Q: A methionine on one of the target's helices sits amid charged residues, beside a strand. Which proteins meet there?

A: The target is an acylphosphatase from the DPANN group, and the binder is a nanobody, numbered sequentially along its chain. All structures and binding outcomes here are computed estimates, and none has been measured.

Q: These are the starting sequences.

Target: MAIKRVCMVLKGKVQGVFFRDFAKQNANKLGIVGYAKNLRNGDLEIVAQGEGGKVEEFMRLCKRGPIFAKVETVEANDEDIESEDEYEFFDIRYS

Binder: QVKLEESGGGSVQAGGSLRLSCAASGHTSSYKFMGWFRQVPGKEREGVARISRDIDITWYADSVRDRFTISQDNAKNTVYLQMNSLKLEDTAIYYCTLLPTGPFGENAPGIVWGQGTQVTVSS

In silico complex, binder last:
């Protein structure tokens, strides 16, 4: 299966609801590397890299979000991978 | 046994807007995505936008991001493409598609193609 990388921008009630922890826990279960970062405009940016089917499952989990989130939209962008070792883990980023 | 019917194409001046519609009929339950491709004569088809039918996640080509909006009405098996701030380079035949598998399978076997609708942007 091909390795894919997707950048998601999530809008709604997505900050201050433990979303980045939720994303990291699910990424670890699915073998996803990348990061989750709160954006200054209130949005959440998530980069996910992994096996294509696992990335798809991860995106479904993120659209649902943790119990206190209200995800209104998710806009995705497929990214070219120049180097697969750009991400070794799924990190929580603070800026 | 699956059919796609596009509408809403036409001619418009640069800076104008058009809204494309596409209704799917037949046995569509195995198709997880709907989307739009376009083709400028003499070039390959390129993806424009797609939407996940069950969870409403959207994808856009960089060239149309923030100008085009894809949306859907699942009760009608219909997808829409609102095209704003149209440019000369948006002139193309626009094809509605049904896609059977995940967001990474846009060129995979099993894609259903509509007949296409012409969009012409003039100065």
């Amino acid at each position: 299966m091909a390795i894919k990388r997707v950048c998601m921008v999530l809008k709604g009630k997505v900050q201050g609801v433990f979303f980045r922890d939720f994303a990291k826990q699910n990424a670890n279960k699915l073998g996803i590397v990348g990061y989750a970062k709160n954006l200054r405009n209130g949005d959440l940016e998530i980069v996910a890299q992994g096996e294509g089917g696992k990335v798809e499952e991860f995106m479904r989990l993120c659209k649902r979000g943790p119990i206190f989130a209200k995800v209104e939209t998710v806009e995705a962008n497929d990214e070219d991978i120049e180097s697969e070792d750009e991400y070794e883990f799924f990190d929580i980023r603070y800026s | 046994q699956v059919k796609l019917e596009e509408s809403g194409g036409g001619s418009v001046q640069a800076g104008g807007s058009l809204r494309l519609s596409c209704a799917a009929s037949g046995h569509t339950s195995s198709y997880k995505f709907m989307g739009w491709f376009r083709q400028v004569p003499g070039k390959e088809r390129e993806g424009v936008a797609r939407i996940s039918r069950d969870i409403d996640i959207t994808w856009y080509a960089d060239s149309v991001r923030d100008r085009f909006t894809i949306s859907q009405d699942n009760a009608k098996n219909t997808v829409y493409l609102q095209m704003n701030s149209l440019k000369l380079e948006d002139t193309a035949i626009y094809y509605c598609t049904l896609l059977p598998t995940g967001p990474f399978g846009e060129n995979a076997p099993g894609i259903v193609w509509g007949q296409g609708t012409q969009v012409t942007v003039s100065s």

In the first trial, is T to I at position 58 of the binder likely to gain or lose affinity?

A: Likely to gain. This CDR2 residue keeps its backbone hydrogen bonds with target V74 and A76 but loses the threonine's extra bond to V74. Binder F104 also loses contact with target V6 and V55, so the contacts don't explain the gain. This becomes the working design.

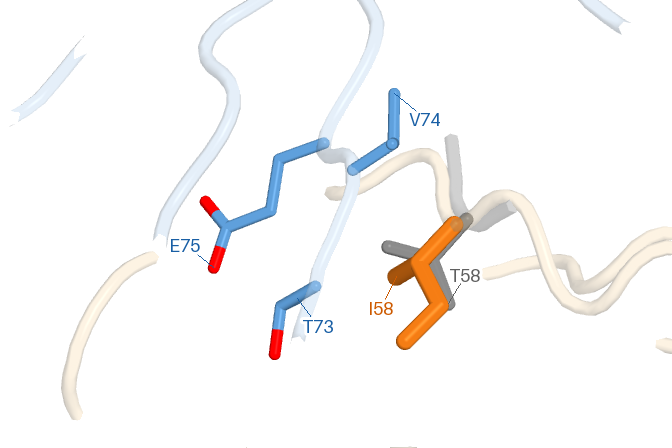
T to I at position 58 near target T73, V74 and E75, with the old side chain gray, the new orange and the target blue. Only one of the repeated predictions is pictured each time, with dashes for its possible hydrogen bonds; some don't hold up in repeat predictions, and the text doesn't count them.

Q: How do E to W at position 106 and G to N at position 110 alter recognition?

A: Predicted recognition improves greatly. Neither CDR3 position steadily touches the target before or after. However, binder P103 now rests against target E56, and F104 against target G52 and V55, though binder R65 loses its salt bridge to target E75. The loop may sit better, but neither substitution can be credited alone. Both are carried forward.

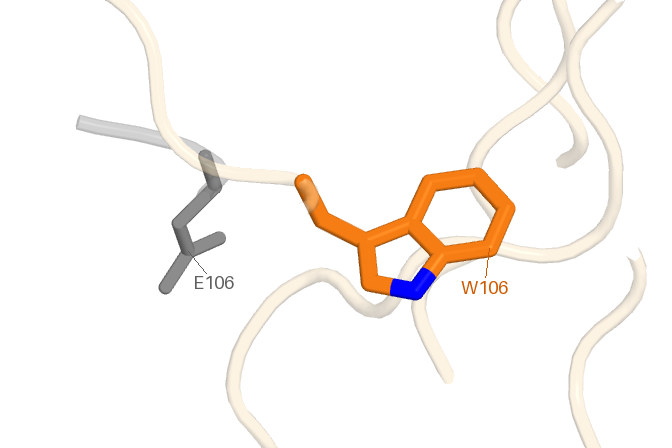
E to W at position 106, with the old binder overlaid on the new pose and no target residue nearby.

Q: Say we make I to R at position 55 and F to S at position 104. Gain, loss or no real change?

A: A large predicted loss, with no reliable pose. In the working design, I55 lies against target R60 and bonds through its backbone to K63, while F104 covers target K4, G52 and V55. Arginine may repel the positive residues and serine removes the ring, but their effects can't be separated.

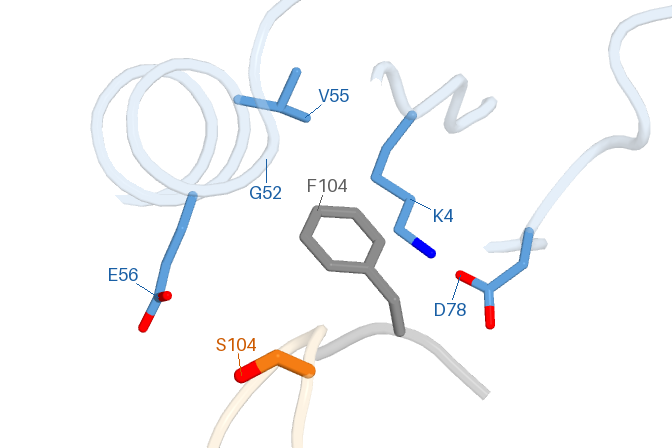
F to S at position 104, overlaid on the earlier pose near target K4, G52 and V55.

Q: Is binding impaired by S to G at position 30?

A: No, it is predicted to be preserved. Neither residue makes steady target contact from this CDR1 position. The working design keeps serine.

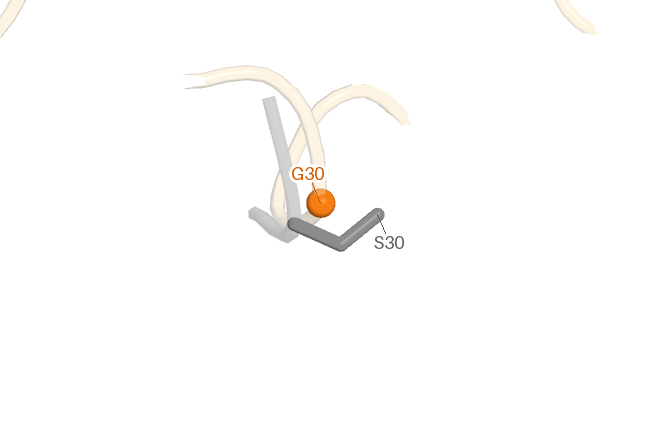
S to G at position 30, with no target residue nearby.

Q: Do D to Y at position 56 and I to F at position 57 weaken binding?

A: Yes, predicted binding falls sharply. Y56 only grazes the target, as D56 does. F57 keeps the contacts with target M59 and V74 and adds K63, but binder D54, I55 and Y60 lose their links to target R60, K63 and E75, respectively. The two rings may crowd CDR2 out of place.

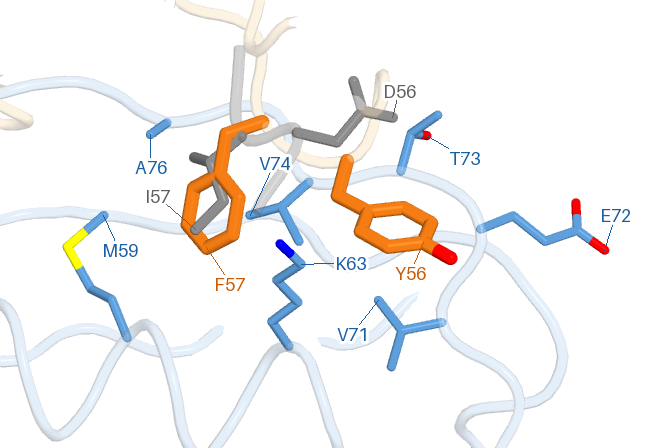
D to Y at position 56 and I to F at position 57, near target M59, K63, T73 and V74.

Q: Is G to L at position 105 likely to gain or lose affinity?

A: Likely to lose a great deal. The glycine's backbone hydrogen-bonds to target D78, whereas leucine makes no steady contact. CDR3 probably needs glycine's small size or flexibility to form that bond.

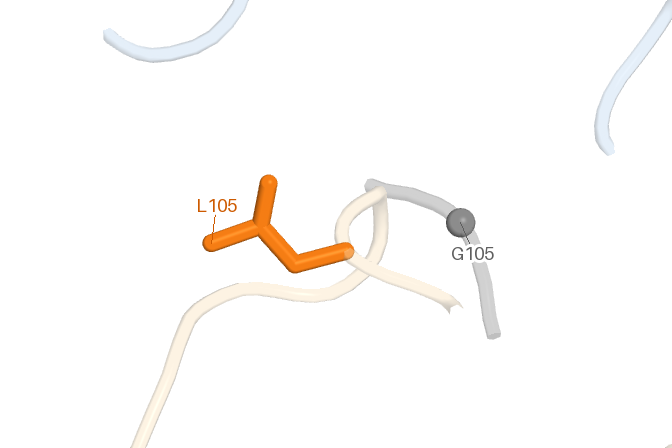
G to L at position 105, with the old binder overlaid on the new pose and no target residue nearby.

Q: How do I to N at position 58 and F to L at position 104 alter recognition?

A: Predicted recognition worsens. N58 keeps the backbone pairing, but L104 only brushes the patch that phenylalanine covers. Binder D56 gains a salt bridge to target K63, while binder I55 and P103 lose contacts. Looser packing is a plausible cause, though either substitution could contribute.

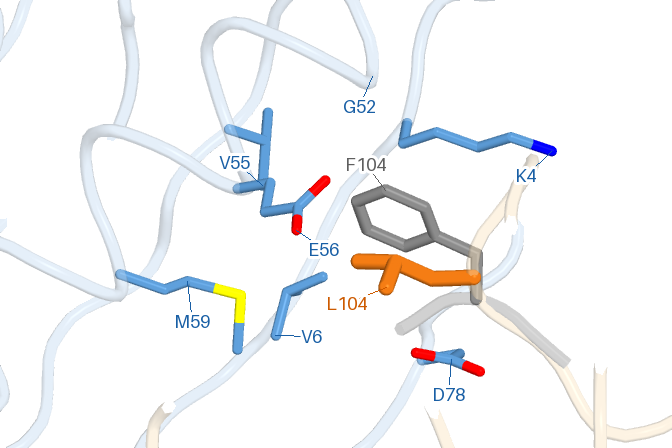
F to L at position 104, near target K4, V6, V55, M59 and D78.

Q: Suppose we make D to N at position 54. Gain, loss or no real change?

A: A predicted loss. The aspartate in CDR2 forms a salt bridge with target R60. Asparagine, similar in size but neutral, makes no steady contact, which suggests the charge matters.

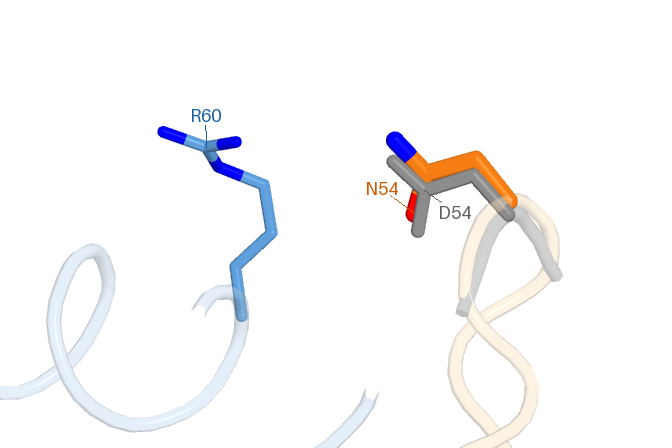
D to N at position 54, near target R60.

Q: Is binding impaired by F to I at position 104?

A: Yes, in the prediction. Isoleucine only skims target K4 and loses G52 and V55. Hydrophobicity alone seems insufficient without the broad, flat ring.

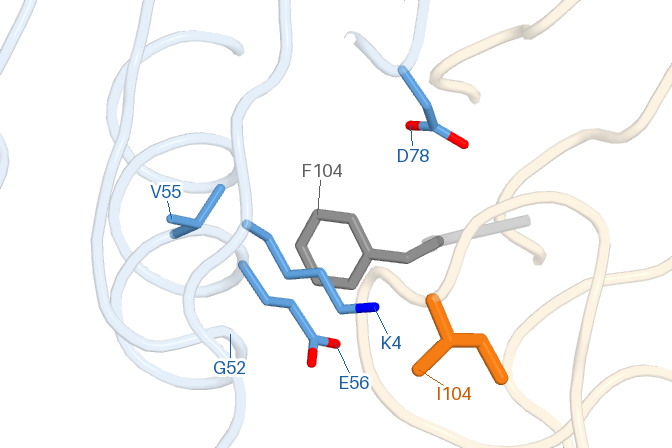
F to I at position 104, near target K4, G52 and V55.

Q: Do D to N at position 54 and F to L at position 104 weaken binding?

A: Yes, the modelled loss is large. The salt bridge to target R60 goes, and leucine retains only target K4. Since N54 alone costs less, losing the ring appears to add to the damage.

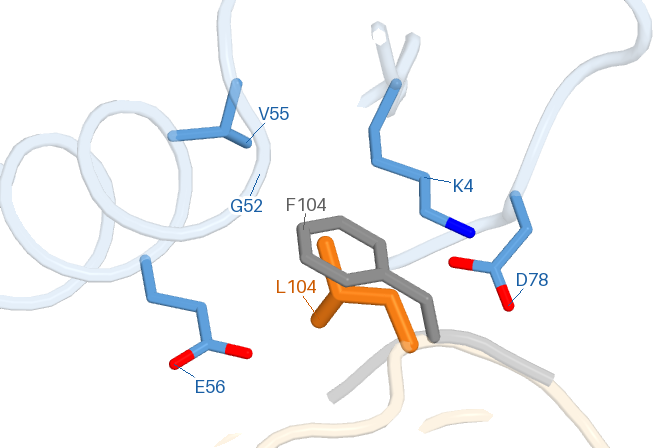
F to L at position 104, near target K4, G52 and V55.

Q: Are M to W at position 34 and L to K at position 99 likely to gain or lose affinity?

A: Likely to gain. Neither position, in CDR1 and CDR3 respectively, has steady target contact before or after, so the contacts offer no explanation. Both substitutions join the working design.

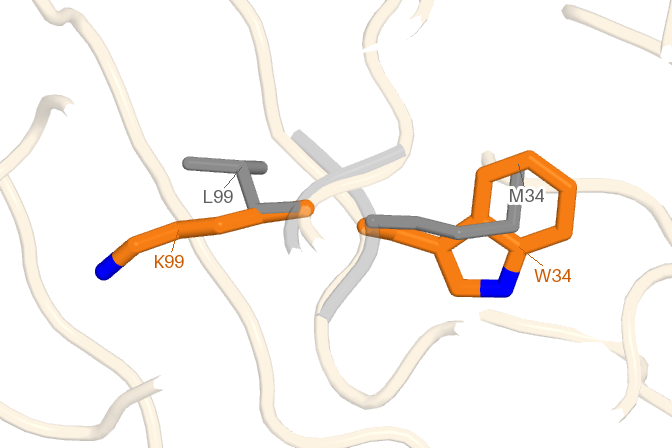
M to W at position 34 and L to K at position 99, with no target residue nearby.

Q: How do I to P at position 58 and P to Y at position 103 alter recognition?

A: Predicted recognition worsens greatly, leaving no dependable pose. Proline lacks a backbone NH, so it probably breaks the pairing of I58 with target V74 and A76. Tyrosine may also disturb the fit of P103 against target E56.

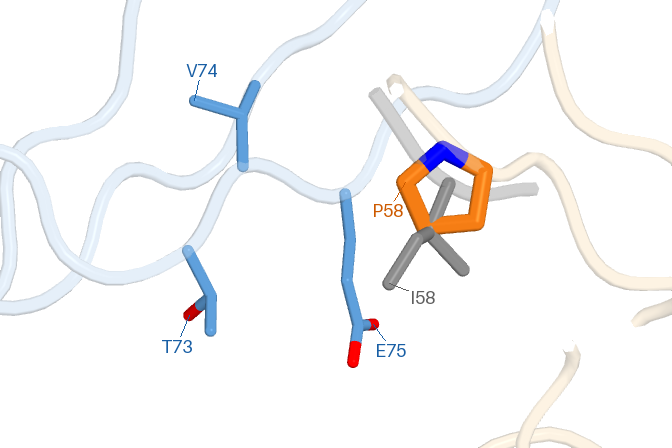
I to P at position 58, near target T73, V74 and E75.

Q: Say we make P to T at position 103 and G to Q at position 105. Gain, loss or no real change?

A: A large predicted loss. These positions lose their contacts with target E56 and D78, and binder F104 between them leaves its patch. A new backbone bond from binder D56 to target K63 doesn't compensate. The proline and glycine may together position the ring.

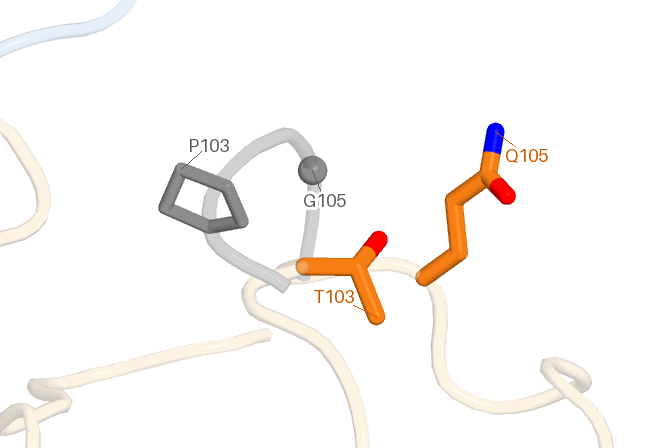
P to T at position 103 and G to Q at position 105, with the old binder overlaid on the new pose and no target residue nearby.

Q: Is binding impaired by P to S at position 103 and G to R at position 105?

A: Yes, severely, as modelled. The same CDR3 contacts vanish, and arginine finds no salt bridge with target D78. Replacing the glycine alone is already costly, so the proline's share remains uncertain.

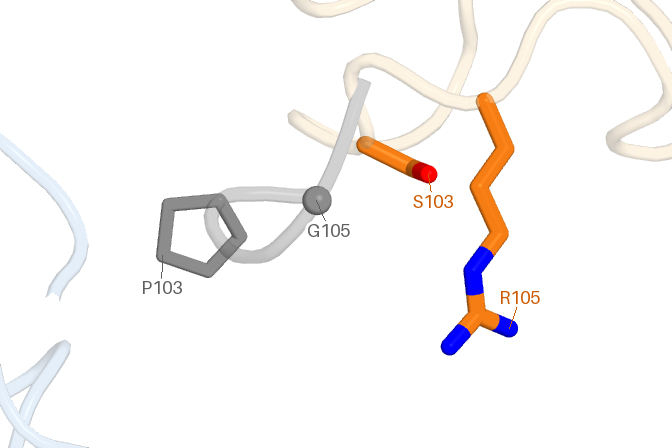
P to S at position 103 and G to R at position 105, with the old binder overlaid on the new pose and no target residue nearby.

Q: Do D to N at position 54 and I to L at position 55 weaken binding?

A: Yes, predicted binding drops steeply. N54 again loses the salt bridge, while L55 keeps isoleucine's contacts with target R60 and K63. The contacts don't explain why this fares worse than N54 alone.

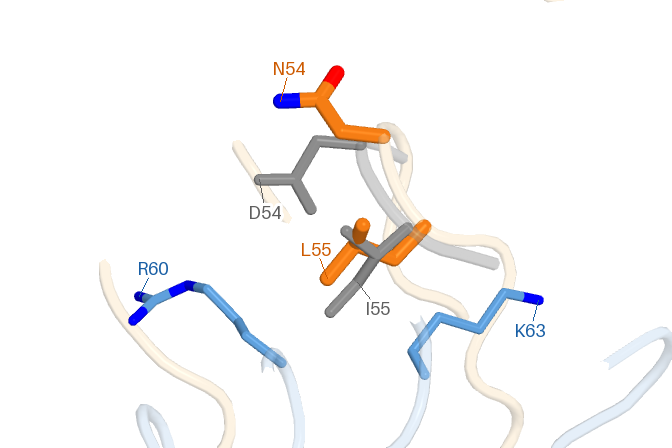
D to N at position 54 and I to L at position 55, near target R60 and K63.

Q: Is F to M at position 104 likely to gain or lose affinity?

A: Likely to lose heavily. Methionine makes only glancing contact with target K4 and none with G52 or V55. Like the other aliphatic replacements, it seems unable to cover the ring's footprint.

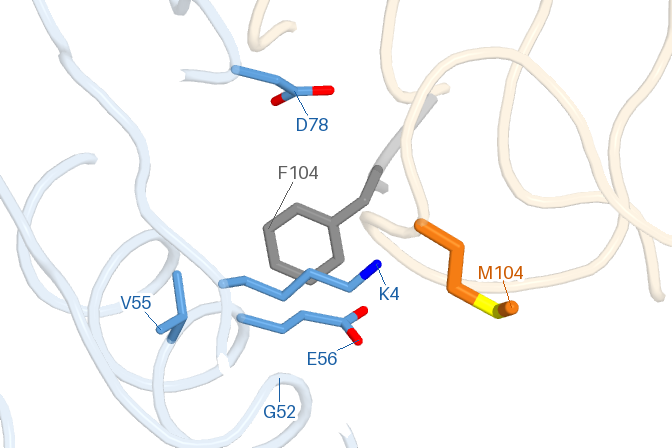
F to M at position 104, near target K4, G52 and V55.

Q: How does W to L at position 59 alter recognition?

A: Predicted recognition worsens greatly, and no convincing pose emerges. This CDR2 tryptophan lies against target M59 and A76 and hydrogen-bonds to D78. Leucine is smaller and has no side-chain donor, so it probably fills neither role.

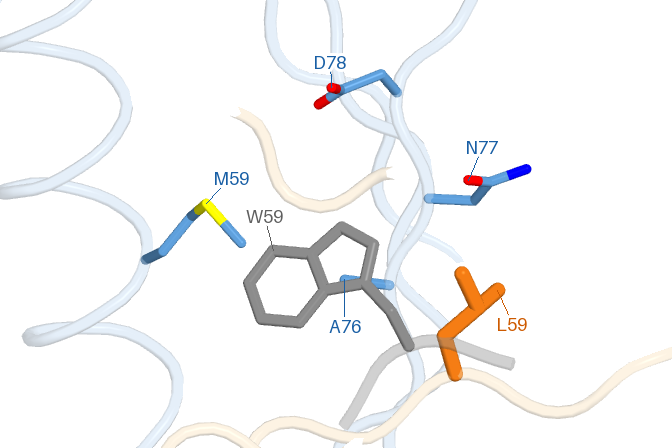
W to L at position 59, near target M59, A76 and D78.

Q: Which design comes out best overall?

A: The one carrying W34, I58, K99, W106 and N110. It is predicted to bind far better than the start, with a confidently modelled interface.

Final binder: QVKLEESGGGSVQAGGSLRLSCAASGHTSSYKFWGWFRQVPGKEREGVARISRDIDIIWYADSVRDRFTISQDNAKNTVYLQMNSLKLEDTAIYYCTLKPTGPFGWNAPNIVWGQGTQVTVSS

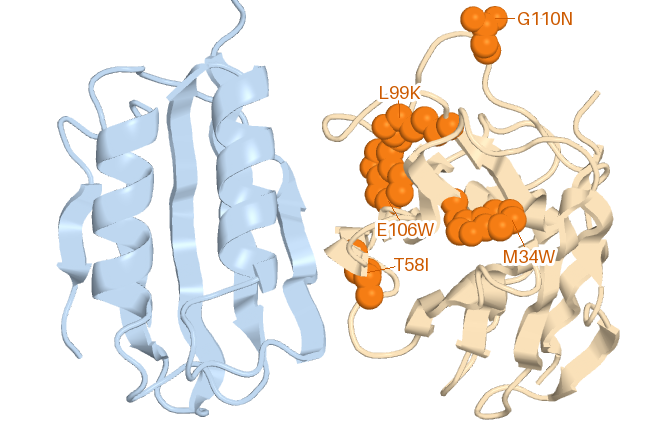
The final complex, with the target pale blue, the binder pale orange and side chains that differ from the start as orange spheres.

Q: What does this target want from a binder?

A: In CDR2, the predictions favor a negative D54 facing target R60, isoleucines at 55 and 57 against the helix, and I58 pairing its backbone with target V74 and A76. They also favor W59, which combines packing on target M59 with a hydrogen bond to D78. Binder R50 and R65 form salt bridges with target D78 and E75, and binder Y60 rests on E75, though no trial varies these three.

In CDR3, they favor the aromatic F104 over target K4, G52 and V55, flanked by P103 and G105. They disfavor neutralising position 54, paired rings at 56 and 57, proline at 58, leucine at 59, non-aromatic residues at 104 and larger side chains at 105.